# An antibody Fv against a phosphopantetheine attachment site

The target is a phosphopantetheine attachment site from Selenomonadaceae.

Target sequence: MDSYKEKVKELIHDIEEYEDFEDDTDLLQKGIMKSLCFMYVVTELEHEYGFTFPEDELDIKNFDTVEHIAKLVKSLVDSK

Starting Fv, numbered sequentially along each chain: VH: EVQLQQSGPELVKPGASVKMSCKASGYTFTSYVMHWVKQKPGQGLEWIGYINPKNGDTKYNEKFKGKATLTSDKSSSTAYMELSSLTSEDSAVYYCARLARRYYWGQGTLVTVSA VL: DIVMTQSPATLSVTPGDRVSLSCRASQSILILLHWYRQKSHESPRLLIKYASFLESGIPSRFSGSGSGSDFTLSINSVEPEDVGVYYCQNYSIKSITFGSGTKLEIK

Co-folded model of the target and the binder:
Amino acid sequence: MDSYKEKVKELIHDIEEYEDFEDDTDLLQKGIMKSLCFMYVVTELEHEYGFTFPEDELDIKNFDTVEHIAKLVKSLVDSK
Amino acid sequence: EVQLQQSGPELVKPGASVKMSCKASGYTFTSYVMHWVKQKPGQGLEWIGYINPKNGDTKYNEKFKGKATLTSDKSSSTAYMELSSLTSEDSAVYYCARLARRYYWGQGTLVTVSA
Amino acid sequence: DIVMTQSPATLSVTPGDRVSLSCRASQSILILLHWYRQKSHESPRLLIKYASFLESGIPSRFSGSGSGSDFTLSINSVEPEDVGVYYCQNYSIKSITFGSGTKLEIK
Repeated sequence: MDSYKEKVKELIHDIEEYEDFEDDTDLLQKGIMKSLCFMYVVTELEHEYGFTFPEDELDIKNFDTVEHIAKLVKSLVDSK
Repeated sequence: EVQLQQSGPELVKPGASVKMSCKASGYTFTSYVMHWVKQKPGQGLEWIGYINPKNGDTKYNEKFKGKATLTSDKSSSTAYMELSSLTSEDSAVYYCARLARRYYWGQGTLVTVSA
Repeated sequence: DIVMTQSPATLSVTPGDRVSLSCRASQSILILLHWYRQKSHESPRLLIKYASFLESGIPSRFSGSGSGSDFTLSINSVEPEDVGVYYCQNYSIKSITFGSGTKLEIK
């Protein structure tokens, strides 16, 4: 779990270099998880782990915190 | 720091098989899929497929199903590709690549199929 | 599969020229497009990712634009070291495909 959280934070910082946040920070409300960041995070995770997010998981509301994103990634990696 | 070191050139006969390697260093091998790409002399790049070293899962370009077989060895941080039933159309440089976050390409393995 | 069409096939230029290379996807790929340059006997080198983001270490004379299905790589002022073949890549994990390439050469 911690490795997934660290990966997610690294990807968000690739787009939002100067933003500070915790694992449970609401990234949507704070304006960190916008369309570009969302697309980047989704796409890079797919390429890193070799999975495709199911269409019903591709809702920006599922990408509201580092913890939620990491849980989703772990679930998809584990189900392969 | 990150390196993908590929095995040396291969001169092989039609109908034979060849297995080449790609040794990764400088990152956690099981954390990224490994891609393979073909380039015939003087021609463009063609995606072959990838392997996930963590669990062995593969995805292939349909064109290369039955031609290429991707495997890996976690303990040596090495990905492998085997090409079967070689013909002159298989003569190419073959690259391994990590195509996520920072992108790294191996130096390529030249395969020459000659009677 | 998504077909990537590059034009022109060959572009002969003089150092200092501004050039534009075109890449068209057969269906929308949003901004999931990367540009590479490959010099003779070398591995491809990433120049631009996600249509417009310049990769670290790449000179600022390179830029990318476009979204959807039409993409452009621009070189503001061509230098002799820019000789090579330029490939666009559809970066969708579902259908990774490369364009046929544009060869850039000096007159």

All structures and outcomes here are computed predictions, and none has been confirmed by experiment.

## CDR-H3 and the light-chain loops

Q: What happens with asparagine in place of heavy-chain Arg101 and phenylalanine in place of light-chain Ile31? The arginine forms salt bridges with the target's Glu10 and Asp14, and the isoleucine lies against target Met39.

A: The pair is predicted to destabilize the complex severely. No reliable pose emerges, so new contacts cannot be read. Asparagine cannot form salt bridges, but either mutation could be responsible.

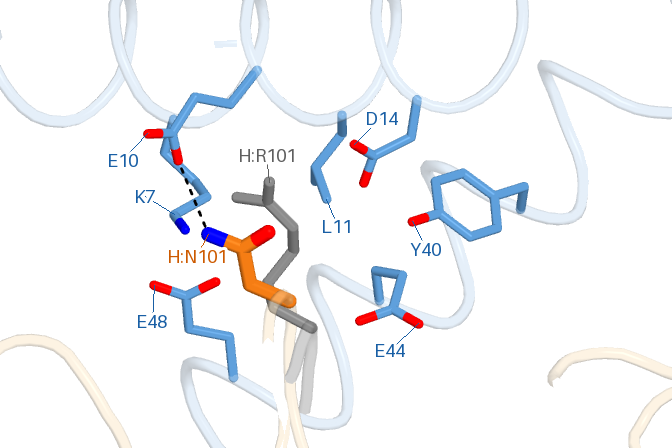
Asparagine in place of heavy-chain Arg101 near target Glu10 and Asp14, with the old side chain gray, the new one orange and target residues blue. In every panel, a dashed line is a polar contact in that particular model; the description keeps to bonds found in a majority of the models.

Q: Suppose those two mutations come with arginine in place of light-chain Phe53, which touches target Leu36?

A: Predicted binding is again far below that of the starting design. The pose remains uncertain, and the added arginine offers no evident rescue.

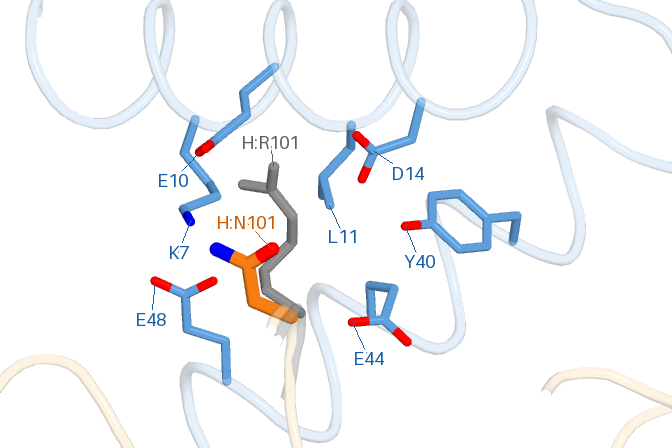
Asparagine in place of heavy-chain Arg101, with target Lys7, Glu10 and Asp14.

Q: What about leucine in place of heavy-chain Tyr32, glutamate in place of light-chain Tyr50 and leucine in place of light-chain Ile93? On the target, the first tyrosine hydrogen-bonds to Lys7, the second to Glu44, and the isoleucine touches Glu46 and His47.

A: The modelled interface deteriorates sharply, leaving no dependable pose. Two aromatic contacts are removed, and the new glutamate may repel target Glu44.

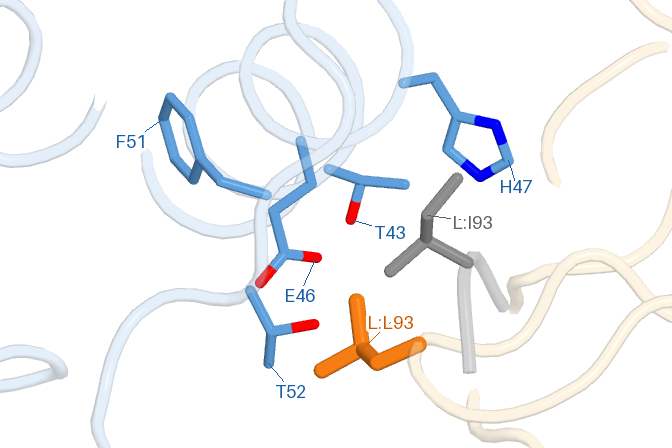
Leucine in place of light-chain Ile93, laid onto the earlier design's pose beside target Glu46 and His47.

Q: How does asparagine in place of heavy-chain Arg101 fare with lysine in place of heavy-chain Arg102 and threonine in place of light-chain Lys94? Arg102 has no stable contact, while Lys94 rests on target Thr52.

A: Predicted binding is improved, and all three mutations enter the best design so far. The asparagine hydrogen-bonds to target Glu10, the new lysine stays uninvolved, and the threonine meets target Glu46 and His47. A compact side chain may suit that spot, though no mutation is isolated.

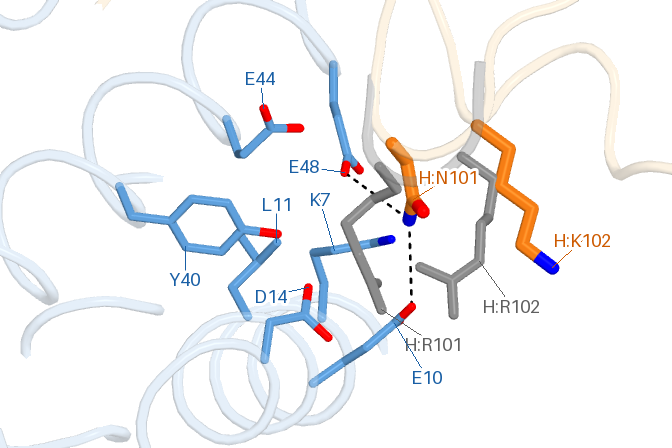
Asparagine and lysine in place of heavy-chain Arg101 and Arg102, with target Glu10, Asp14 and Glu44.

Q: From there, what follows from aspartate in place of heavy-chain Asn55, isoleucine in place of heavy-chain Asn101 and lysine in place of light-chain Thr94? On the target, Asn55 grazes Val77 and Lys80, Asn101 bonds to Glu10, and Thr94 touches Glu46 and His47.

A: Predicted binding is greatly reduced. The aspartate only brushes target Lys80, the isoleucine trades the Glu10 bond for contact with target Leu11, and the lysine returns to target Thr52. Leaving that glutamate without its partner may contribute.

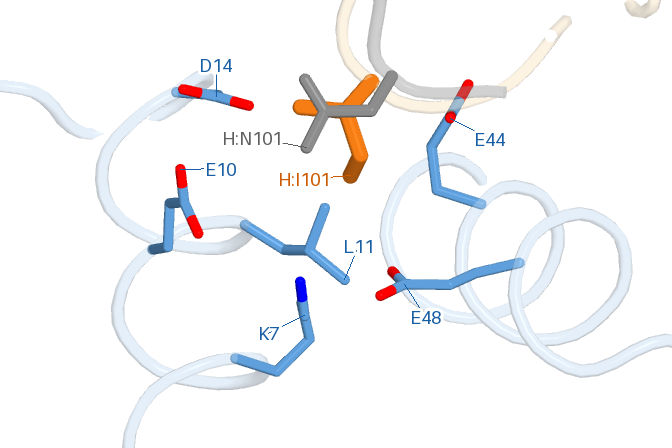
Isoleucine in place of heavy-chain Asn101, with target Glu10, Leu11 and Glu44.

Q: Does the light chain accept tyrosine in place of Leu32 and leucine in place of Thr94? The former touches the target's Met39 and Thr43, the latter its Glu46 and His47.

A: The modelled interface deteriorates. The tyrosine adds a hydrogen bond to target Thr43 and the leucine also reaches target Gly50 and Phe51, but light-chain Ile93 loses its backbone bond to target His47. The extra bulk may displace neighbouring residues.

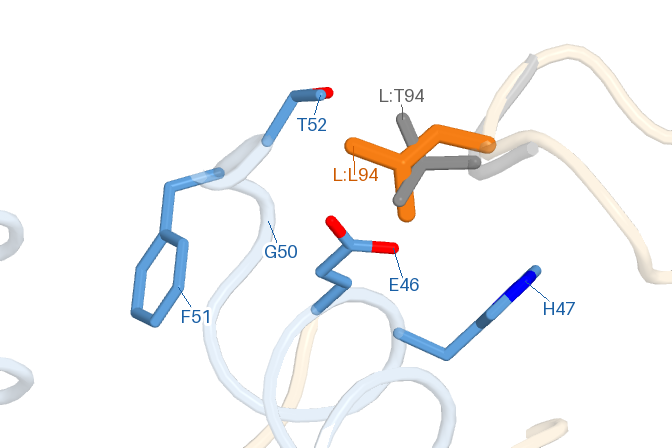
Leucine in place of light-chain Thr94, with target Glu46, His47, Gly50 and Phe51.

Q: What comes of arginine in place of heavy-chain Asn101, isoleucine in place of light-chain Phe53 and proline in place of light-chain Thr94? Asn101 bonds to target Glu10, Phe53 now lacks a lasting contact, and Thr94 touches target Glu46 and His47.

A: This set is predicted to stabilize the complex and becomes the best design so far. The arginine restores salt bridges to target Glu10 and Asp14, while the isoleucine makes no regular contact. Proline fits against target Glu46, His47 and Gly50, and may stiffen its loop. Charge pairing and loop shape could both contribute.

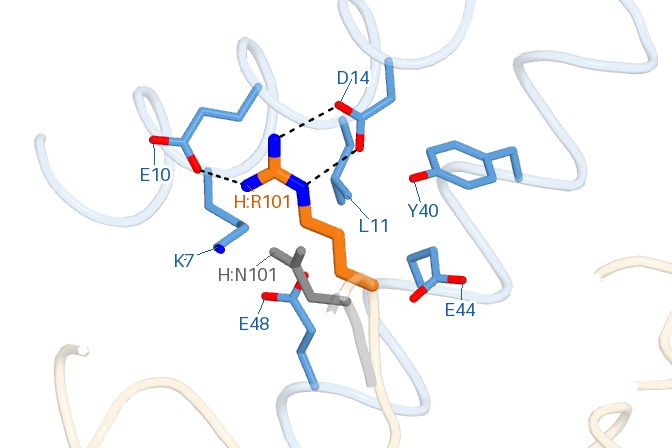
Arginine in place of heavy-chain Asn101, with target Lys7, Glu10, Leu11 and Asp14.

## CDR-H2 and CDR-L2

Q: What is the effect of histidine in place of heavy-chain Asn55 and leucine in place of light-chain Tyr50? The asparagine bonds to the backbone of target Val77; the tyrosine covers target Met39, Tyr40 and Thr43 and bonds to Glu44.

A: Predicted binding is reduced. The histidine bonds to the target backbone at Val77 and Lys80, but the leucine retains only target Tyr40. Losing the tyrosine's broad ring and hydroxyl probably outweighs any gain.

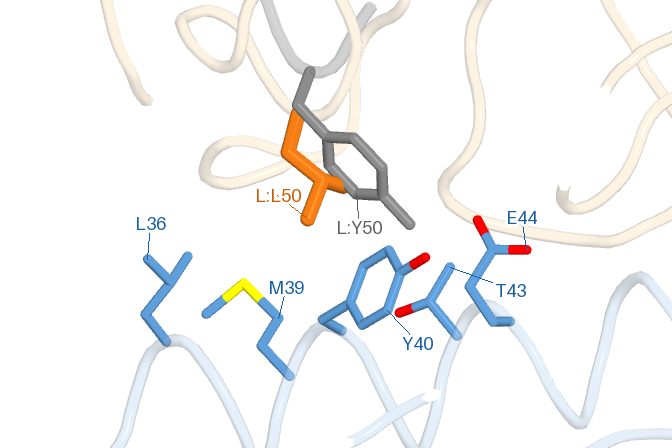
Leucine in place of light-chain Tyr50, with target Met39, Tyr40, Thr43 and Glu44.

Q: And in the heavy chain, phenylalanine in place of Tyr50 with tyrosine in place of Lys54? Tyr50 lies on target Gly50 and bonds to its backbone, while Lys54 touches target Tyr4.

A: The modelled interface improves, and both mutations join the best design so far. Phenylalanine stays on target Gly50 without the hydrogen bond, and the new tyrosine settles against target Val77. That hydrophobic contact is a plausible source of the gain.

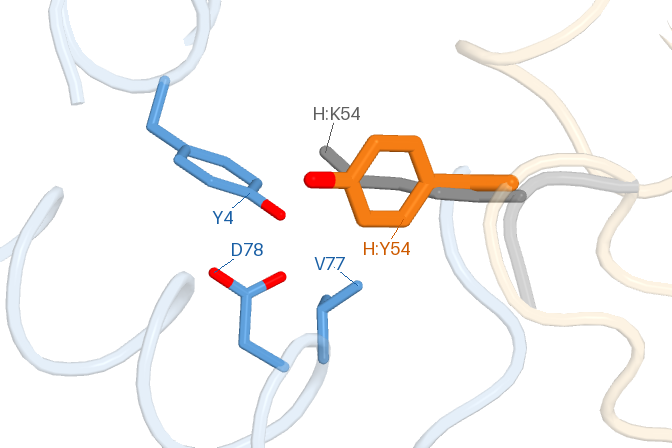
Tyrosine in place of heavy-chain Lys54, with target Tyr4, Val77 and Asp78.

## CDR-L3 and its partners across the interface

Q: What now results from asparagine in place of heavy-chain Arg101 and threonine in place of light-chain Pro94? The arginine pairs with target Glu10 and Asp14; the proline touches target Glu46, His47 and Gly50.

A: The pair is predicted to destabilize the complex strongly. Asparagine bonds to target Glu10 without the salt bridges, and threonine finds no stable contact. Both residues belonged to an earlier improvement, so their value seems to depend on their surroundings.

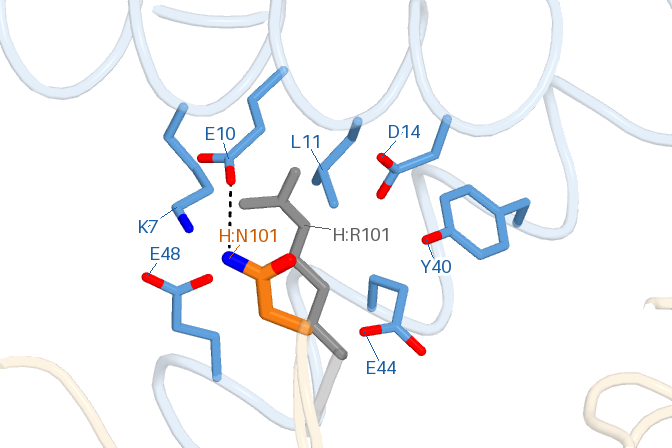
Asparagine in place of heavy-chain Arg101, with target Glu10, Leu11 and Asp14.

Q: How about serine in place of heavy-chain Tyr54, methionine in place of light-chain Leu32 and histidine in place of light-chain Tyr91? On the target, Tyr54 touches Val77, Leu32 touches Met39, and Tyr91 spans Thr43, Glu44 and His47, bonding to the latter two.

A: Predicted binding falls steeply. Serine hardly reaches target Val77, while methionine keeps target Met39. Histidine bonds to target Glu44 and His47 but no longer lies against Thr43 and Glu44, suggesting that hydrogen bonds cannot replace the lost packing.

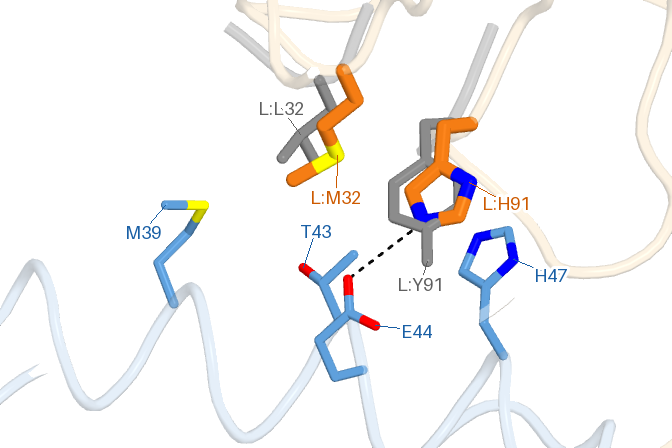
Histidine and methionine in place of light-chain Tyr91 and Leu32, with target Met39, Thr43, Glu44 and His47.

Q: What do tyrosine in place of heavy-chain Phe50 and glutamine in place of light-chain Ile93 do? The phenylalanine lies on target Gly50, and the isoleucine's backbone bonds to target His47.

A: Predicted binding is essentially unchanged, so the best design so far stands. Tyrosine regains its bond to the backbone of target Gly50, apparently to little effect. Glutamine preserves the bond to target His47, which needs no particular side chain.

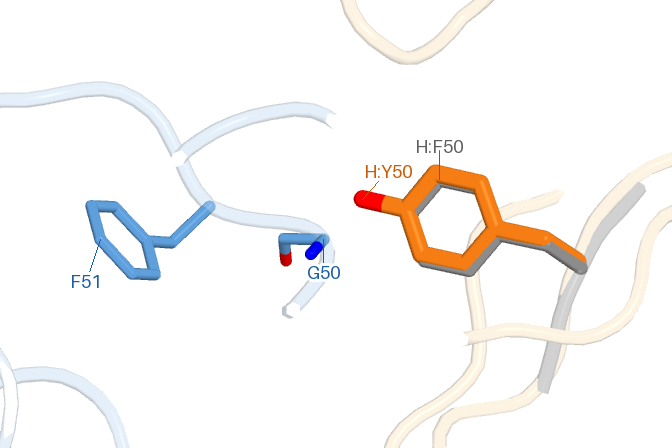
Tyrosine in place of heavy-chain Phe50, with target Gly50 and Phe51.

Q: What if asparagine in place of heavy-chain Arg101 joins phenylalanine in place of light-chain Ile31 and threonine in place of light-chain Pro94? The old residues engage, respectively, the target's Glu10 and Asp14, its Met39, and its Glu46, His47 and Gly50.

A: The modelled interface deteriorates greatly. Phenylalanine keeps target Met39, but the salt bridges vanish and threonine only skims target Thr52. The asparagine and threonine already caused a large loss together, so the phenylalanine need not be blamed.

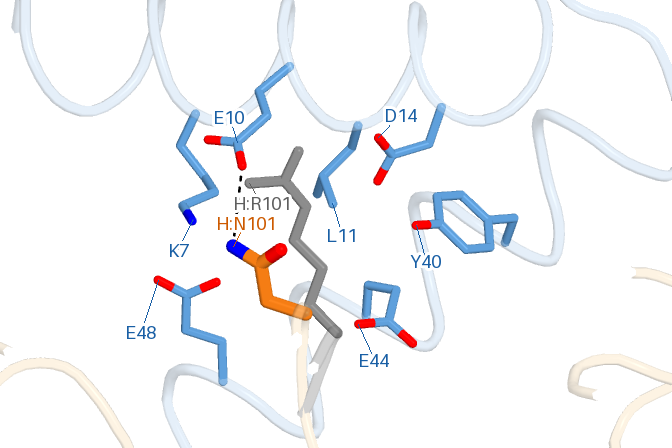
Asparagine in place of heavy-chain Arg101, with target Glu10, Asp14 and Glu44.

Q: Where do isoleucine in place of heavy-chain Ser31, serine in place of light-chain Tyr91 and threonine in place of light-chain Ile96 lead? Ser31 brushes target Glu48 and Tyr49, Tyr91 grips target Thr43, Glu44 and His47, and Ile96 grazes that histidine.

A: They are predicted to destabilize the complex severely, and no trustworthy pose remains. Removing the tyrosine is the likeliest cause, since the other two residues contribute little contact.

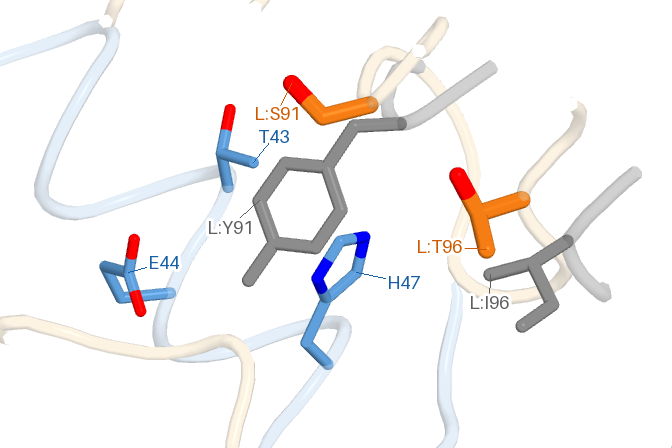
Serine and threonine in place of light-chain Tyr91 and Ile96, with target Thr43, Glu44 and His47.

Q: What about aspartate in place of heavy-chain Asn55, histidine in place of light-chain Tyr50 and leucine in place of light-chain Ile93? These residues hydrogen-bond to the target's Val77, Glu44 and His47, respectively.

A: Predicted binding is much reduced. Aspartate gains a salt bridge to target Lys80, histidine preserves the tyrosine's contacts, and leucine touches target Glu46 and His47. However, the bonds to Val77 and His47 disappear, and light-chain Pro94 leaves target Glu46 and His47, hinting at a shifted loop.

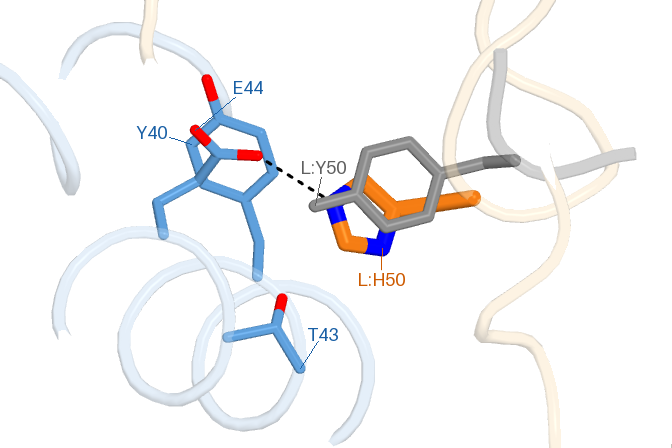
Histidine in place of light-chain Tyr50, with target Tyr40, Thr43 and Glu44.

Q: How does the light chain respond to proline in place of Leu54 and threonine in place of Pro94? The leucine has no consistent contact, while Pro94 sits against target Glu46, His47 and Gly50.

A: A large deterioration of the modelled interface follows. The new proline makes no steady contact, and threonine scarcely meets target Thr52. Lost packing at light-chain position 94 may explain this, although the new proline could also distort its own loop.

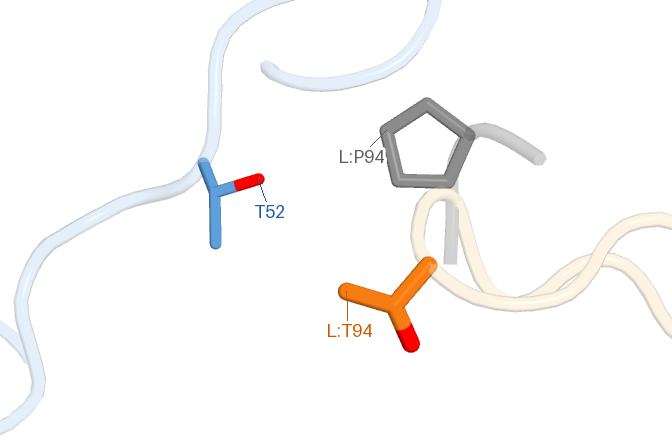
Threonine in place of light-chain Pro94 near target Thr52, with the old binder laid onto the new pose.

Q: And if threonine in place of light-chain Pro94 comes with tyrosine in place of heavy-chain Phe50, which lies on target Gly50?

A: Predicted binding is sharply reduced. Tyrosine bonds to the backbone of target Gly50, while threonine again just grazes target Thr52. Because this tyrosine was tolerated in an earlier trial, losing the proline is the probable cause.

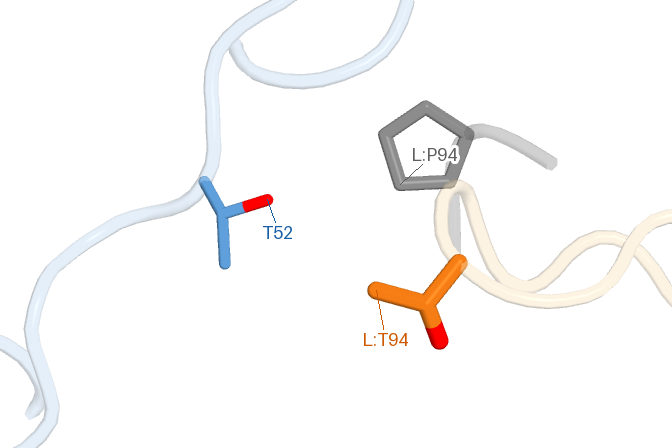
Threonine in place of light-chain Pro94 beside target Thr52, the old binder superimposed on the new pose.

Q: What happens with tryptophan in place of heavy-chain Tyr32, isoleucine in place of heavy-chain Tyr54 and proline in place of light-chain Ile93? On the target, Tyr32 meets Lys7 and Glu48, Tyr54 touches Val77, and Ile93 bonds through its backbone to His47.

A: Predicted binding is about the same, and the mutations are not carried forward. Tryptophan keeps target Glu48 but loses the Lys7 bond, isoleucine touches target Tyr49 and Val77, and proline retains the bond to target His47. Small gains and losses may cancel.

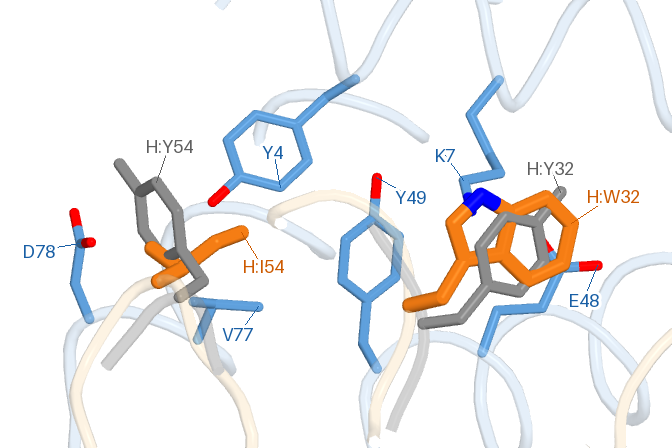
Isoleucine and tryptophan in place of heavy-chain Tyr54 and Tyr32, with target Lys7, Glu48, Tyr49 and Val77.

## The whole interface

The best design overall comes from the ninth trial, with a confidently modelled interface and predicted binding far better than at the start. It carries heavy-chain Phe50, Tyr54 and Lys102 with light-chain Ile53 and Pro94.

Final sequence: VH: EVQLQQSGPELVKPGASVKMSCKASGYTFTSYVMHWVKQKPGQGLEWIGFINPYNGDTKYNEKFKGKATLTSDKSSSTAYMELSSLTSEDSAVYYCARLARKYYWGQGTLVTVSA VL: DIVMTQSPATLSVTPGDRVSLSCRASQSILILLHWYRQKSHESPRLLIKYASILESGIPSRFSGSGSGSDFTLSINSVEPEDVGVYYCQNYSIPSITFGSGTKLEIK

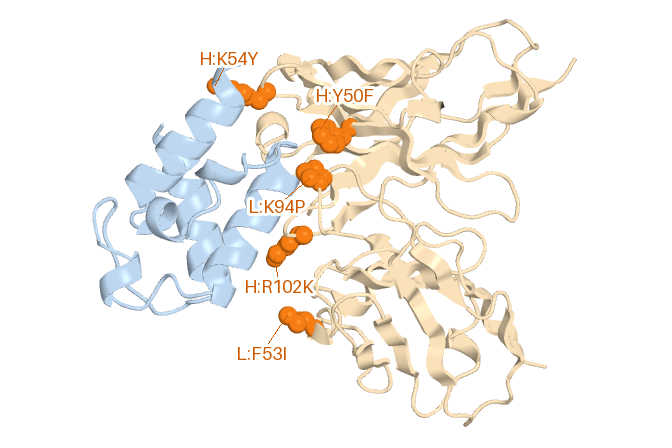
The final complex, with the target pale blue, the binder pale orange and side chains that differ from the start as orange spheres.

Q: What does this target want from a binder?

A: The predictions favor tyrosines at light-chain positions 50 and 91, lying along the target helix around Thr43 and hydrogen-bonding to its Glu44. They favor proline at light-chain position 94 against target Glu46, His47 and Gly50, with a backbone bond from light-chain position 93 to His47. In the final setting, arginine at heavy-chain position 101 suits the target's acidic Glu10 and Asp14.

Toward the edges, they favor a ring at heavy-chain position 50 over target Gly50, a sizeable hydrophobic side chain at heavy-chain position 54 against target Val77, and the original light-chain Ile31 and Leu32 on target Met39.

Although the mutations come in groups, the predictions argue against shrinking the two light-chain tyrosines, placing an acid beside target Glu44, swapping light-chain Pro94 for threonine, or adding contacts at the expense of the backbone bond to target His47.